# Nanobody substitutions against a nucleotidyl transferase domain

The target is a bacterial polymerase nucleotidyl transferase domain-containing protein.

Target sequence: MDNYNQIYLAKIKEIILSIIDTKEYKVFLFGSRATKKFKRYSDVDIGLLGNKPVGNAYYKIINKIEESDIPYKVDIVDFALVDEQFKKIALEEIEIWNDPKYS

Starting nanobody, numbered sequentially along the chain: QVQLQESGGGLVQAGGSLRLSCAASGSITSRSSMGWYRQAPGKQREFVAISAGSAKYYAGSVKGRFTISRDNAKNTVYLQMNSLEPEDTAVYYCNVGLDGTQYWGQGTQVTVSA

Here is the predicted structure of the unmutated complex.
């Protein structure tokens, strides 16, 4: 089971990083999968964080994921658009997939 | 512009339950944050619960008793409040973060009697 999860998480990561501007946006897993308290079929929550909203890349990512064979619901959240309290809490425990500082 | 209308408040005995609703007048996407804050008399507004995507976060004082949920098709966020205590008495405000702007409802009164 973990091998299947890792395969699909890697596929999600590959799709996102092929579309997002990796020099401008931090990309990270958050929510239950980042805290490792998820159930087998938990949604995958991906955060995108830059100085500006992601814009059209958001829809390109969603469309590419829907075209794929990924069996999970993948939620893409633009952290430029969320409440500051949500951002503070969610960022306490994340798994980084891309960091513009080191890319 | 987003306008928010809270409902479902009222008077309830300790141990009881209430369900708050907050309907948004604009299009709300799954990437927006929606949540609840509350303010008791003489106190500052405090965080209660918030969600974005499938992630949900709660203040420690309500964790296990309150549940936030949302229905994107109805542009509505809910707060199910169980095992209510007198200390939960407050005006509850809906909050939506959208496109970098925070929107607030006018509030709904919840009063929990001993």
């Amino acid at each position: 089971m973990d091998n299947y999860n890792q395969i699909y998480l890697a596929k999600i990561k590959e799709i996102i990083l092929s579309i997002i501007d990796t020099k401008e946006y931090k990309v990270f897993l958050f929510g239950s999968r980042a805290t490792k308290k998820f159930k087998r079929y938990s949604d995958v929550d991906i955060g995108l964080l830059g100085n500006k909203p992601v814009g059209n890349a958001y829809y390109k990512i969603i469309n590419k994921i829907e075209e794929s064979d990924i069996p999970y619901k993948v939620d893409i959240v633009d952290f430029a658009l969320v409440d500051e309290q949500f951002k503070k809490i969610a960022l306490e425990e994340i798994e980084i997939w891309n960091d513009p500082k080191y890319s | 512009q987003v306008q928010l209308q809270e409902s479902g408040g009222g008077l309830v005995q300790a141990g009881g339950s209430l369900r708050l609703s907050c309907a948004a007048s604009g299009s709300i996407t799954s990437r927006s944050s929606m949540g609840w804050y509350r303010q008791a008399p003489g106190k500052q507004r405090e965080f209660v619960a918030i969600s974005a995507g499938s992630a949900k976060y709660y203040a420690g004082s309500v964790k296990g008793r309150f549940t936030i949920s949302r229905d994107n098709a109805k542009n509505t966020v809910y707060l199910q409040m169980n095992s209510l205590e007198p200390e939960d008495t407050a005006v509850y405000y809906c909050n939506v973060g959208l496109d970098g702007t925070q929107y607030w409802g006018q509030g709904t009164q919840v009063t929990v009697s001993a």

All structures and binding outcomes here are computed predictions, not measurements.

## CDR1 and CDR2 beside the target's helices

Probably, S32→N leaves the binder gripping the target more tightly. In CDR1, S32 has no stable partner, whereas the longer asparagine reaches target L81. Its neighbours gain too: R31 meets target D78, and S33 forms a backbone-to-backbone hydrogen bond with target L81, suggesting a better-seated loop. This mutant becomes the current lead.

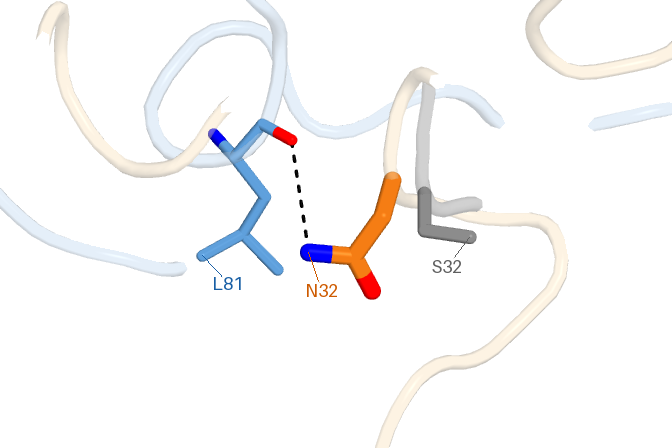
S32→N beside target L81, with the old side chain gray, the new one orange and target residues blue. Here and below, any dashes link polar atoms that lie close in one sampled model; the text follows the consensus of the predictions, so the two can differ.

For the Y57→F mutant, predicted affinity holds roughly steady, so the current lead stays. Either ring at this CDR2 position rests against target F86, I89 and A90, a hydrophobic helical patch. The tyrosine hydroxyl therefore seems dispensable.

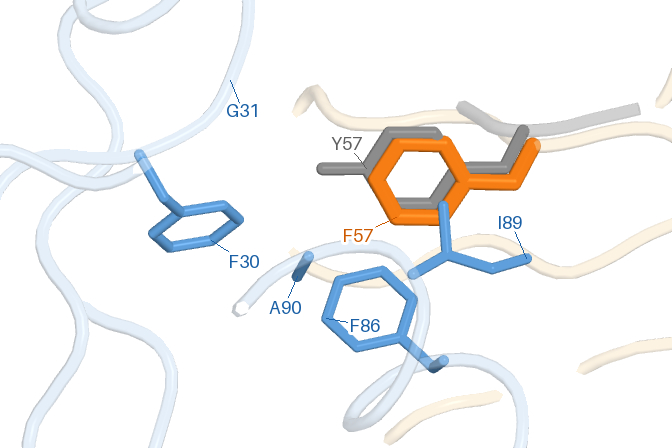
Y57→F with target F30, F86, I89 and A90.

Computed for S51→P: much weaker binding, and the substitution is dropped. S51 in CDR2 only grazes target F86, and the mutant cannot be placed reliably. Proline restricts the backbone and removes its amide hydrogen, which may distort the loop.

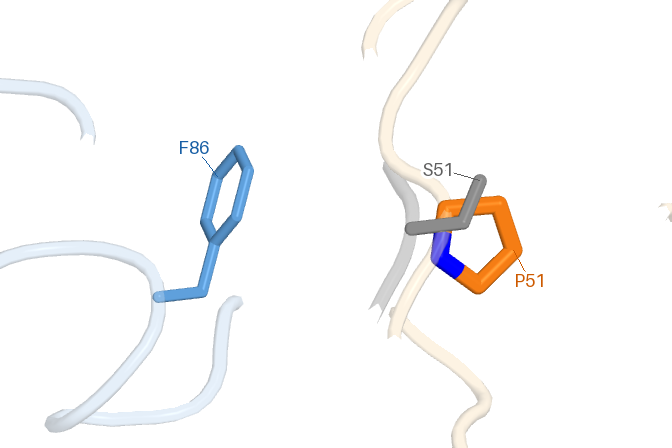
S51→P near target F86.

## CDR3 and CDR2 near the target's aspartates

Incorporating Q102→N is expected to leave affinity about the same. Both amides at this CDR3 position merely brush target D83. Backbone hydrogen bonds from binder S33 to target L81 and binder S54 to target D75 disappear at little apparent cost. The current lead keeps Q102.

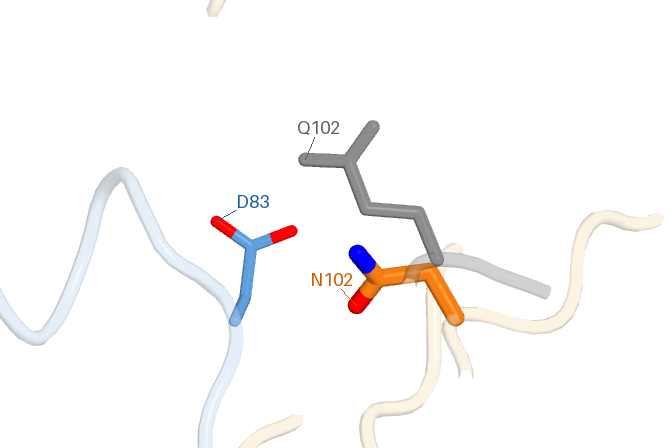
Q102→N near target D83.

N32→I/S54→N/D99→F leaves the nanobody a far weaker predicted binder, with no dependable placement, and is discarded. In the current lead, N32 contacts target L81, S54 touches target D43 and hydrogen-bonds to D45 and D75, and D99 skims target A80 and L81. Disturbing that polar network could be costly, but the three effects cannot be separated.

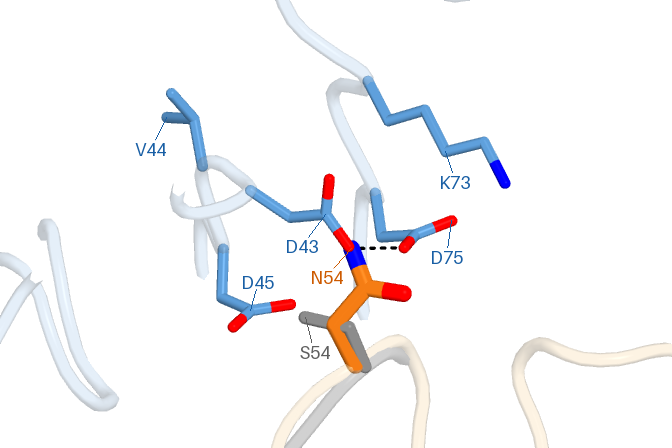
S54→N among target D43, D45, K73 and D75.

The modelled outcome for S54→R/Y57→F/D99→G, relative to the current lead, is a gain. R54 gives up serine's hydrogen bonds to target D45 but forms a salt bridge with D43 and lies along D75 and K73, despite the lysine's like charge. F57 adds target F30, while G99 has no persistent contact.

Elsewhere, binder R31 now forms a salt bridge with target D78, the A55 backbone bonds to target D75, A52 shifts from target V77 to V82, and I50 loses target D83. Adding a positive charge and removing a negative one plausibly suits this aspartate-rich surface, though no single substitution can take the credit. All three enter the current lead.

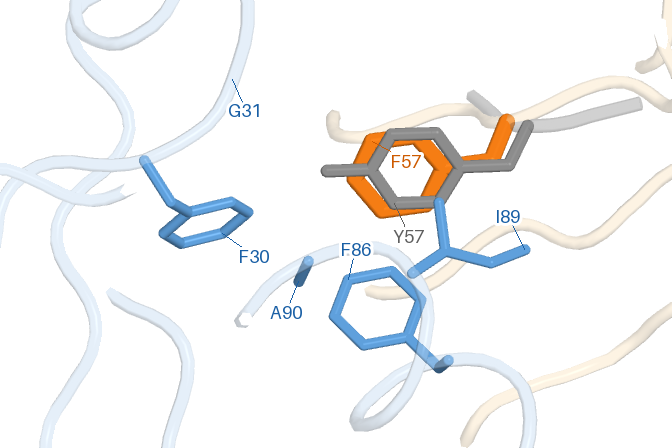
Y57→F with target F30, F86, I89 and A90.

Probably, R31→W leaves the binder holding the target far less tightly. R31 in CDR1 lies against target Y58 and L81 while pairing with D78. Tryptophan is bulkier and cannot supply that charge, which may explain why the mutant finds no convincing fit. R31 stays.

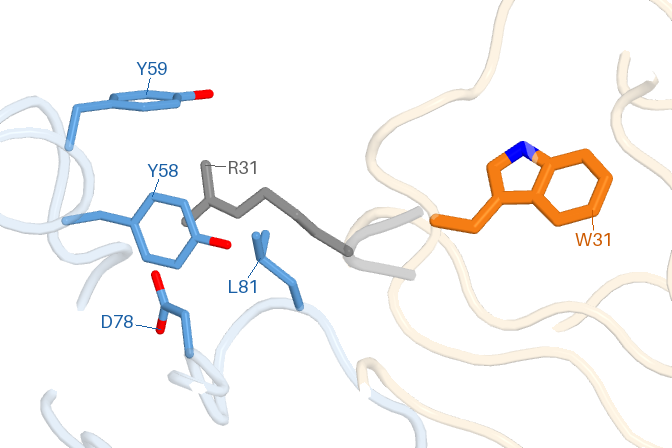
R31→W, overlaid on the earlier pose, with target Y58, Y59, D78 and L81.

For the Q102→Y mutant, predicted affinity declines steeply, and Q102 is retained. Glutamine's faint contact with target D83 does not explain this, and the mutant's placement is uncertain. Since asparagine is tolerated, the large ring may be hard to accommodate.

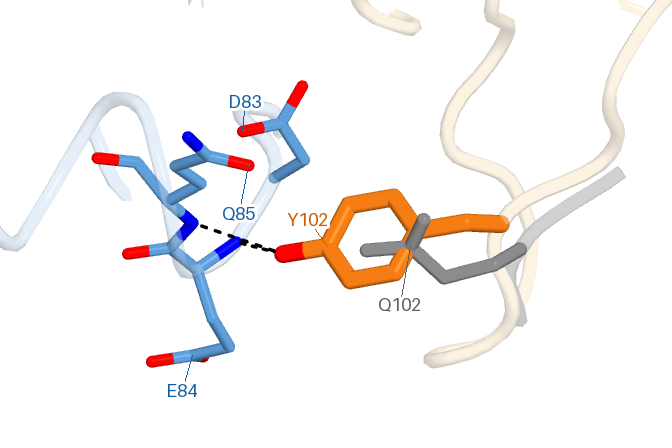
Q102→Y near target D83, E84 and Q85.

## CDR1 and CDR2 across the target's strands and hydrophobic patch

Computed for S33→Y/I50→L/R54→G: far weaker binding, with no trustworthy complex, so none is kept. In the current lead, S33 sits against target V82 and bonds to the D83 backbone, I50 contacts target F86, and R54 pairs with target D43. Glycine cannot make that salt bridge and tyrosine may crowd the target loop, but their shares are unknown.

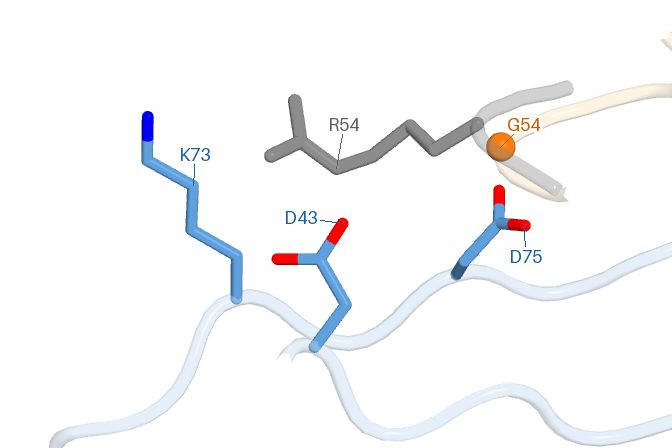
R54→G, overlaid on the earlier pose, with target D43, K73 and D75.

Incorporating N32→T is predicted to reduce affinity sharply. In the current lead, N32 hydrogen-bonds to the backbone of target L81. Threonine makes no lasting contact, and binder R31 loses its salt bridge to target D78. Like serine, threonine is polar but probably too short to do asparagine's job. N32 stays.

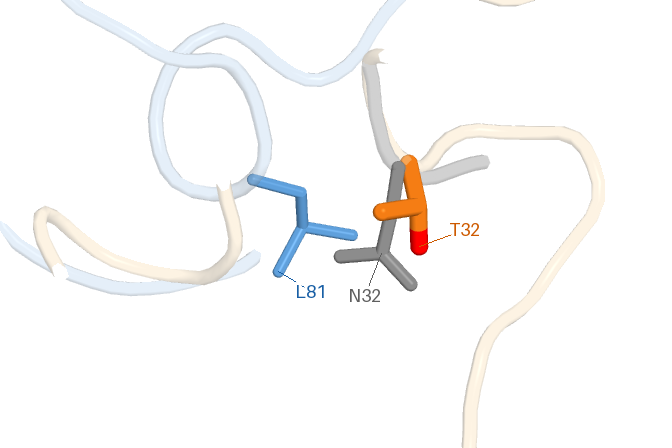
N32→T beside target L81.

R31→F/G53→H/A55→Y makes the nanobody a much weaker binder in the prediction, without a settled position, and is set aside. Phenylalanine cannot replace R31's charge pairing with target D78. G53 sits lightly against target D75, while A55 nestles against target F30 and F86, so rings replacing these small residues may also clash.

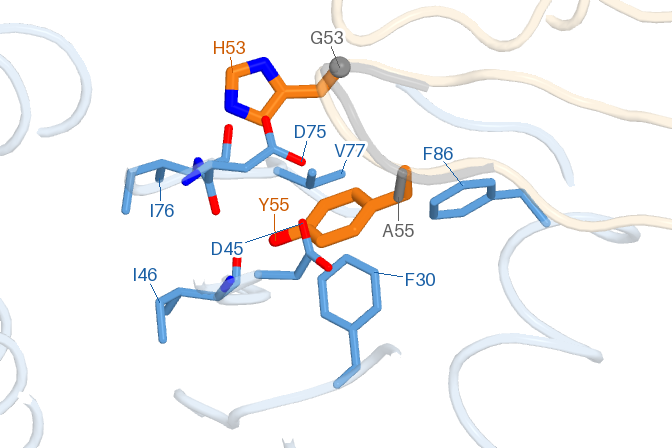
A55→Y/G53→H, overlaid on the earlier pose, with target F30, D45, D75 and F86.

The computed outcome for S33→A/I50→Y/G53→K, against the current lead, is a large loss, and the mutant is dropped. Its binding geometry is unresolved. Alanine lacks the hydroxyl that S33 offers the target D83 backbone, while tyrosine and lysine add bulk near target F86 and D75. Any of these could contribute.

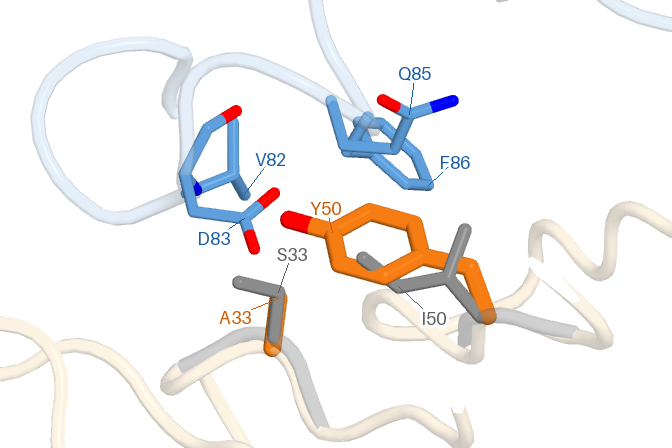
S33→A/I50→Y, overlaid on the earlier pose, with target V82, D83, Q85 and F86.

Probably, F57→I leaves the binder attached much less tightly. F57 spans target F30, F86, I89 and A90, whereas the mutant has no reliable arrangement. Tyrosine and phenylalanine both serve here, so the patch seems to need a broad aromatic ring, with hydrophobicity alone insufficient. F57 remains.

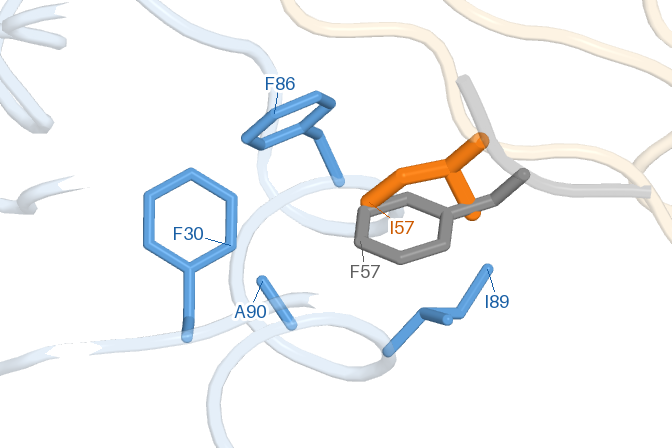
F57→I with target F30, F86, I89 and A90.

For the I50→D/A55→L/F57→L mutant, predicted affinity falls a long way, and the current lead stands. All three original residues contact target F86, and no credible complex emerges after their replacement. A charge beside a hydrophobic surface, extra bulk at binder position 55 and the missing ring are all plausible causes.

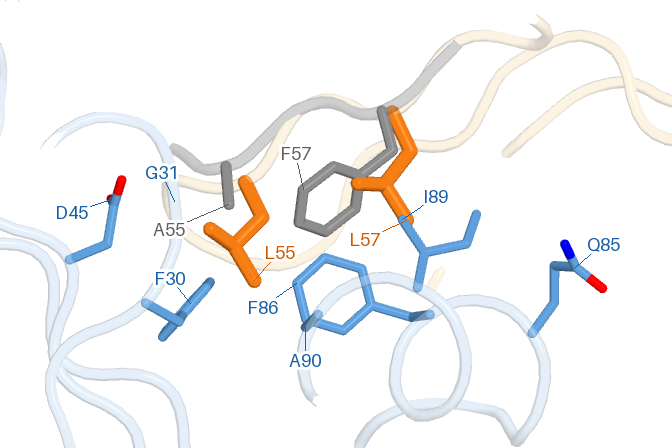
F57→L/A55→L, overlaid on the earlier pose, with target F30, F86, I89 and A90.

## The CDRs around target L81 to D83 and neighbouring surfaces

Computed for R31→K/S33→L/S51→G: much weaker binding and an uncertain placement, so the mutant is rejected. Lysine keeps the charge but may not reproduce arginine's contacts with target Y58, D78 and L81. Leucine removes the hydroxyl beside target D83, and glycine may loosen CDR2. The combination cannot show whether lysine alone would be tolerated.

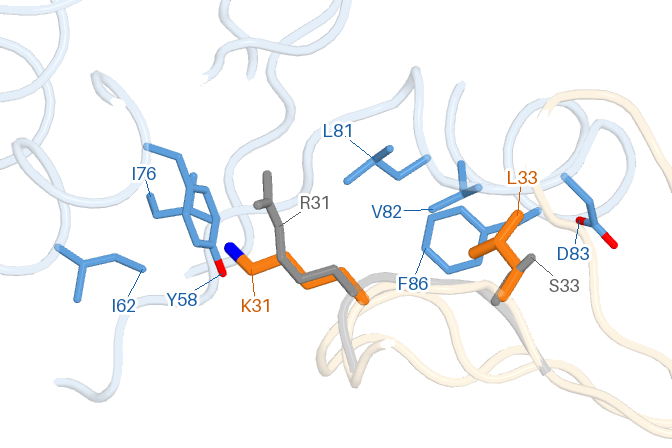
R31→K/S33→L, overlaid on the earlier pose, with target Y58, L81, V82 and D83.

Incorporating G97→Y is expected to boost affinity. G97 in CDR3 scarcely reaches target L81 and D83, whereas tyrosine lies across L81, V82 and D83. The ring apparently fills space that glycine leaves empty, outweighing binder A52's lost contact with target V82. Y97 joins the current lead.

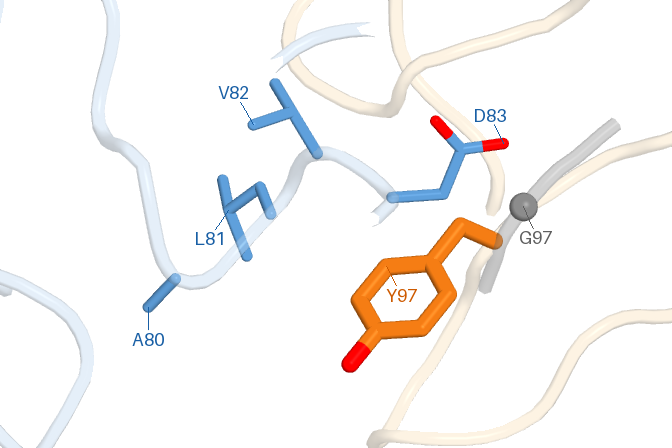
G97→Y with target A80, L81, V82 and D83.

T29→S/R54→S/Q102→N leaves the nanobody an about equally good predicted binder, and the current lead is unchanged. Neither residue at position 29 steadily engages the target. S54 replaces the salt bridge to target D43 with a hydrogen bond and keeps the backbone bond to target D75. N102 loses the hydrogen bond Q102 now makes to target D83, while framework Y37 gains contact with target Q85. Arginine at 54 thus seems optional, at least in this combination.

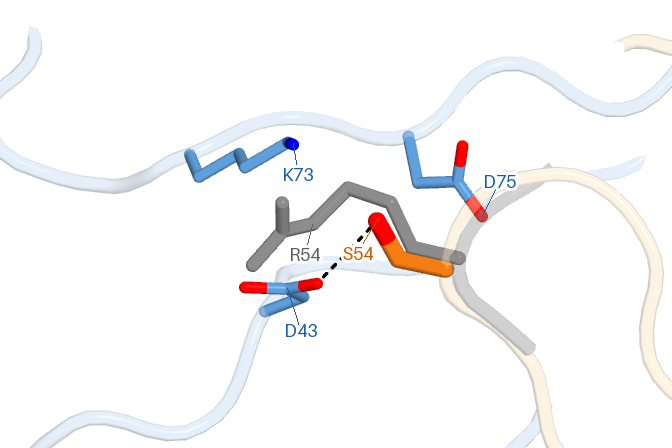
R54→S with target D43, K73 and D75.

The predicted outcome for S33→I/S51→N/F57→L, compared with the current lead, is a heavy loss, and none is adopted. With no well-defined complex, only the old contacts offer clues. S33 fits closely along target L81 to D83, S51 lightly meets target F86, and F57 covers the hydrophobic patch. Losing the hydroxyl or the ring could each matter.

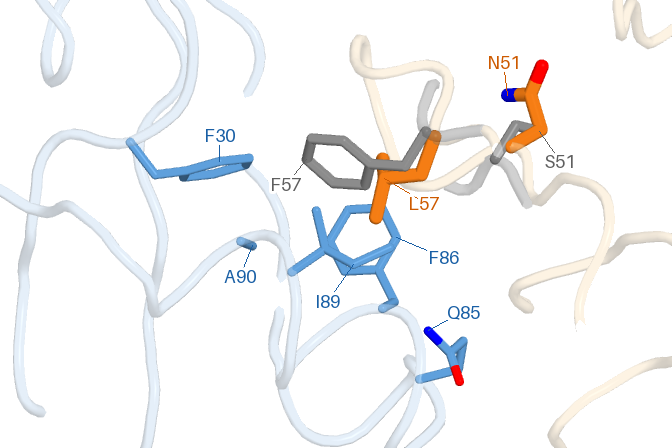
F57→L/S51→N, overlaid on the earlier pose, with target F30, F86, I89 and A90.

## The whole interface

The best design carries S32→N/S54→R/Y57→F/G97→Y/D99→G. It is predicted to bind far better than the starting nanobody, with moderate confidence in its modelled interface.

Final sequence: QVQLQESGGGLVQAGGSLRLSCAASGSITSRNSMGWYRQAPGKQREFVAISAGRAKFYAGSVKGRFTISRDNAKNTVYLQMNSLEPEDTAVYYCNVYLGGTQYWGQGTQVTVSA

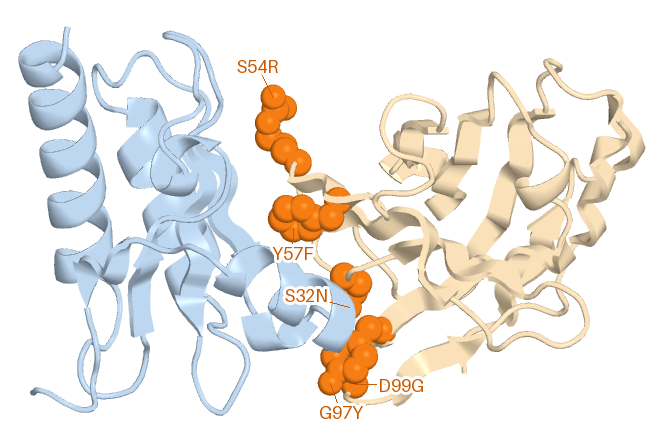
The final complex, with the target pale blue, the binder pale orange and side chains that differ from the start as orange spheres.

The predictions favor a binder that covers two surfaces with aromatic rings: phenylalanine or tyrosine at position 57 against target F86, I89 and A90, and tyrosine at 97 across target L81 to D83. Binder F47, I50, A52 and A55 complete the hydrophobic contact around the first ring.

In CDR1, they favor arginine at 31 to pair with target D78, asparagine at 32, apparently to seat the loop, and a small serine at 33 to bond with the target backbone. At binder position 54, arginine or serine can engage target D43 while the backbone bonds to target D75. Position 102 accepts either amide side chain.

The single substitutions to avoid are tryptophan at 31, threonine at 32, proline at 51, isoleucine at 57 and tyrosine at 102. Replacing binder I50 or enlarging S33, G53 or A55 also looks unfavorable, although that evidence comes only from mutants with several substitutions.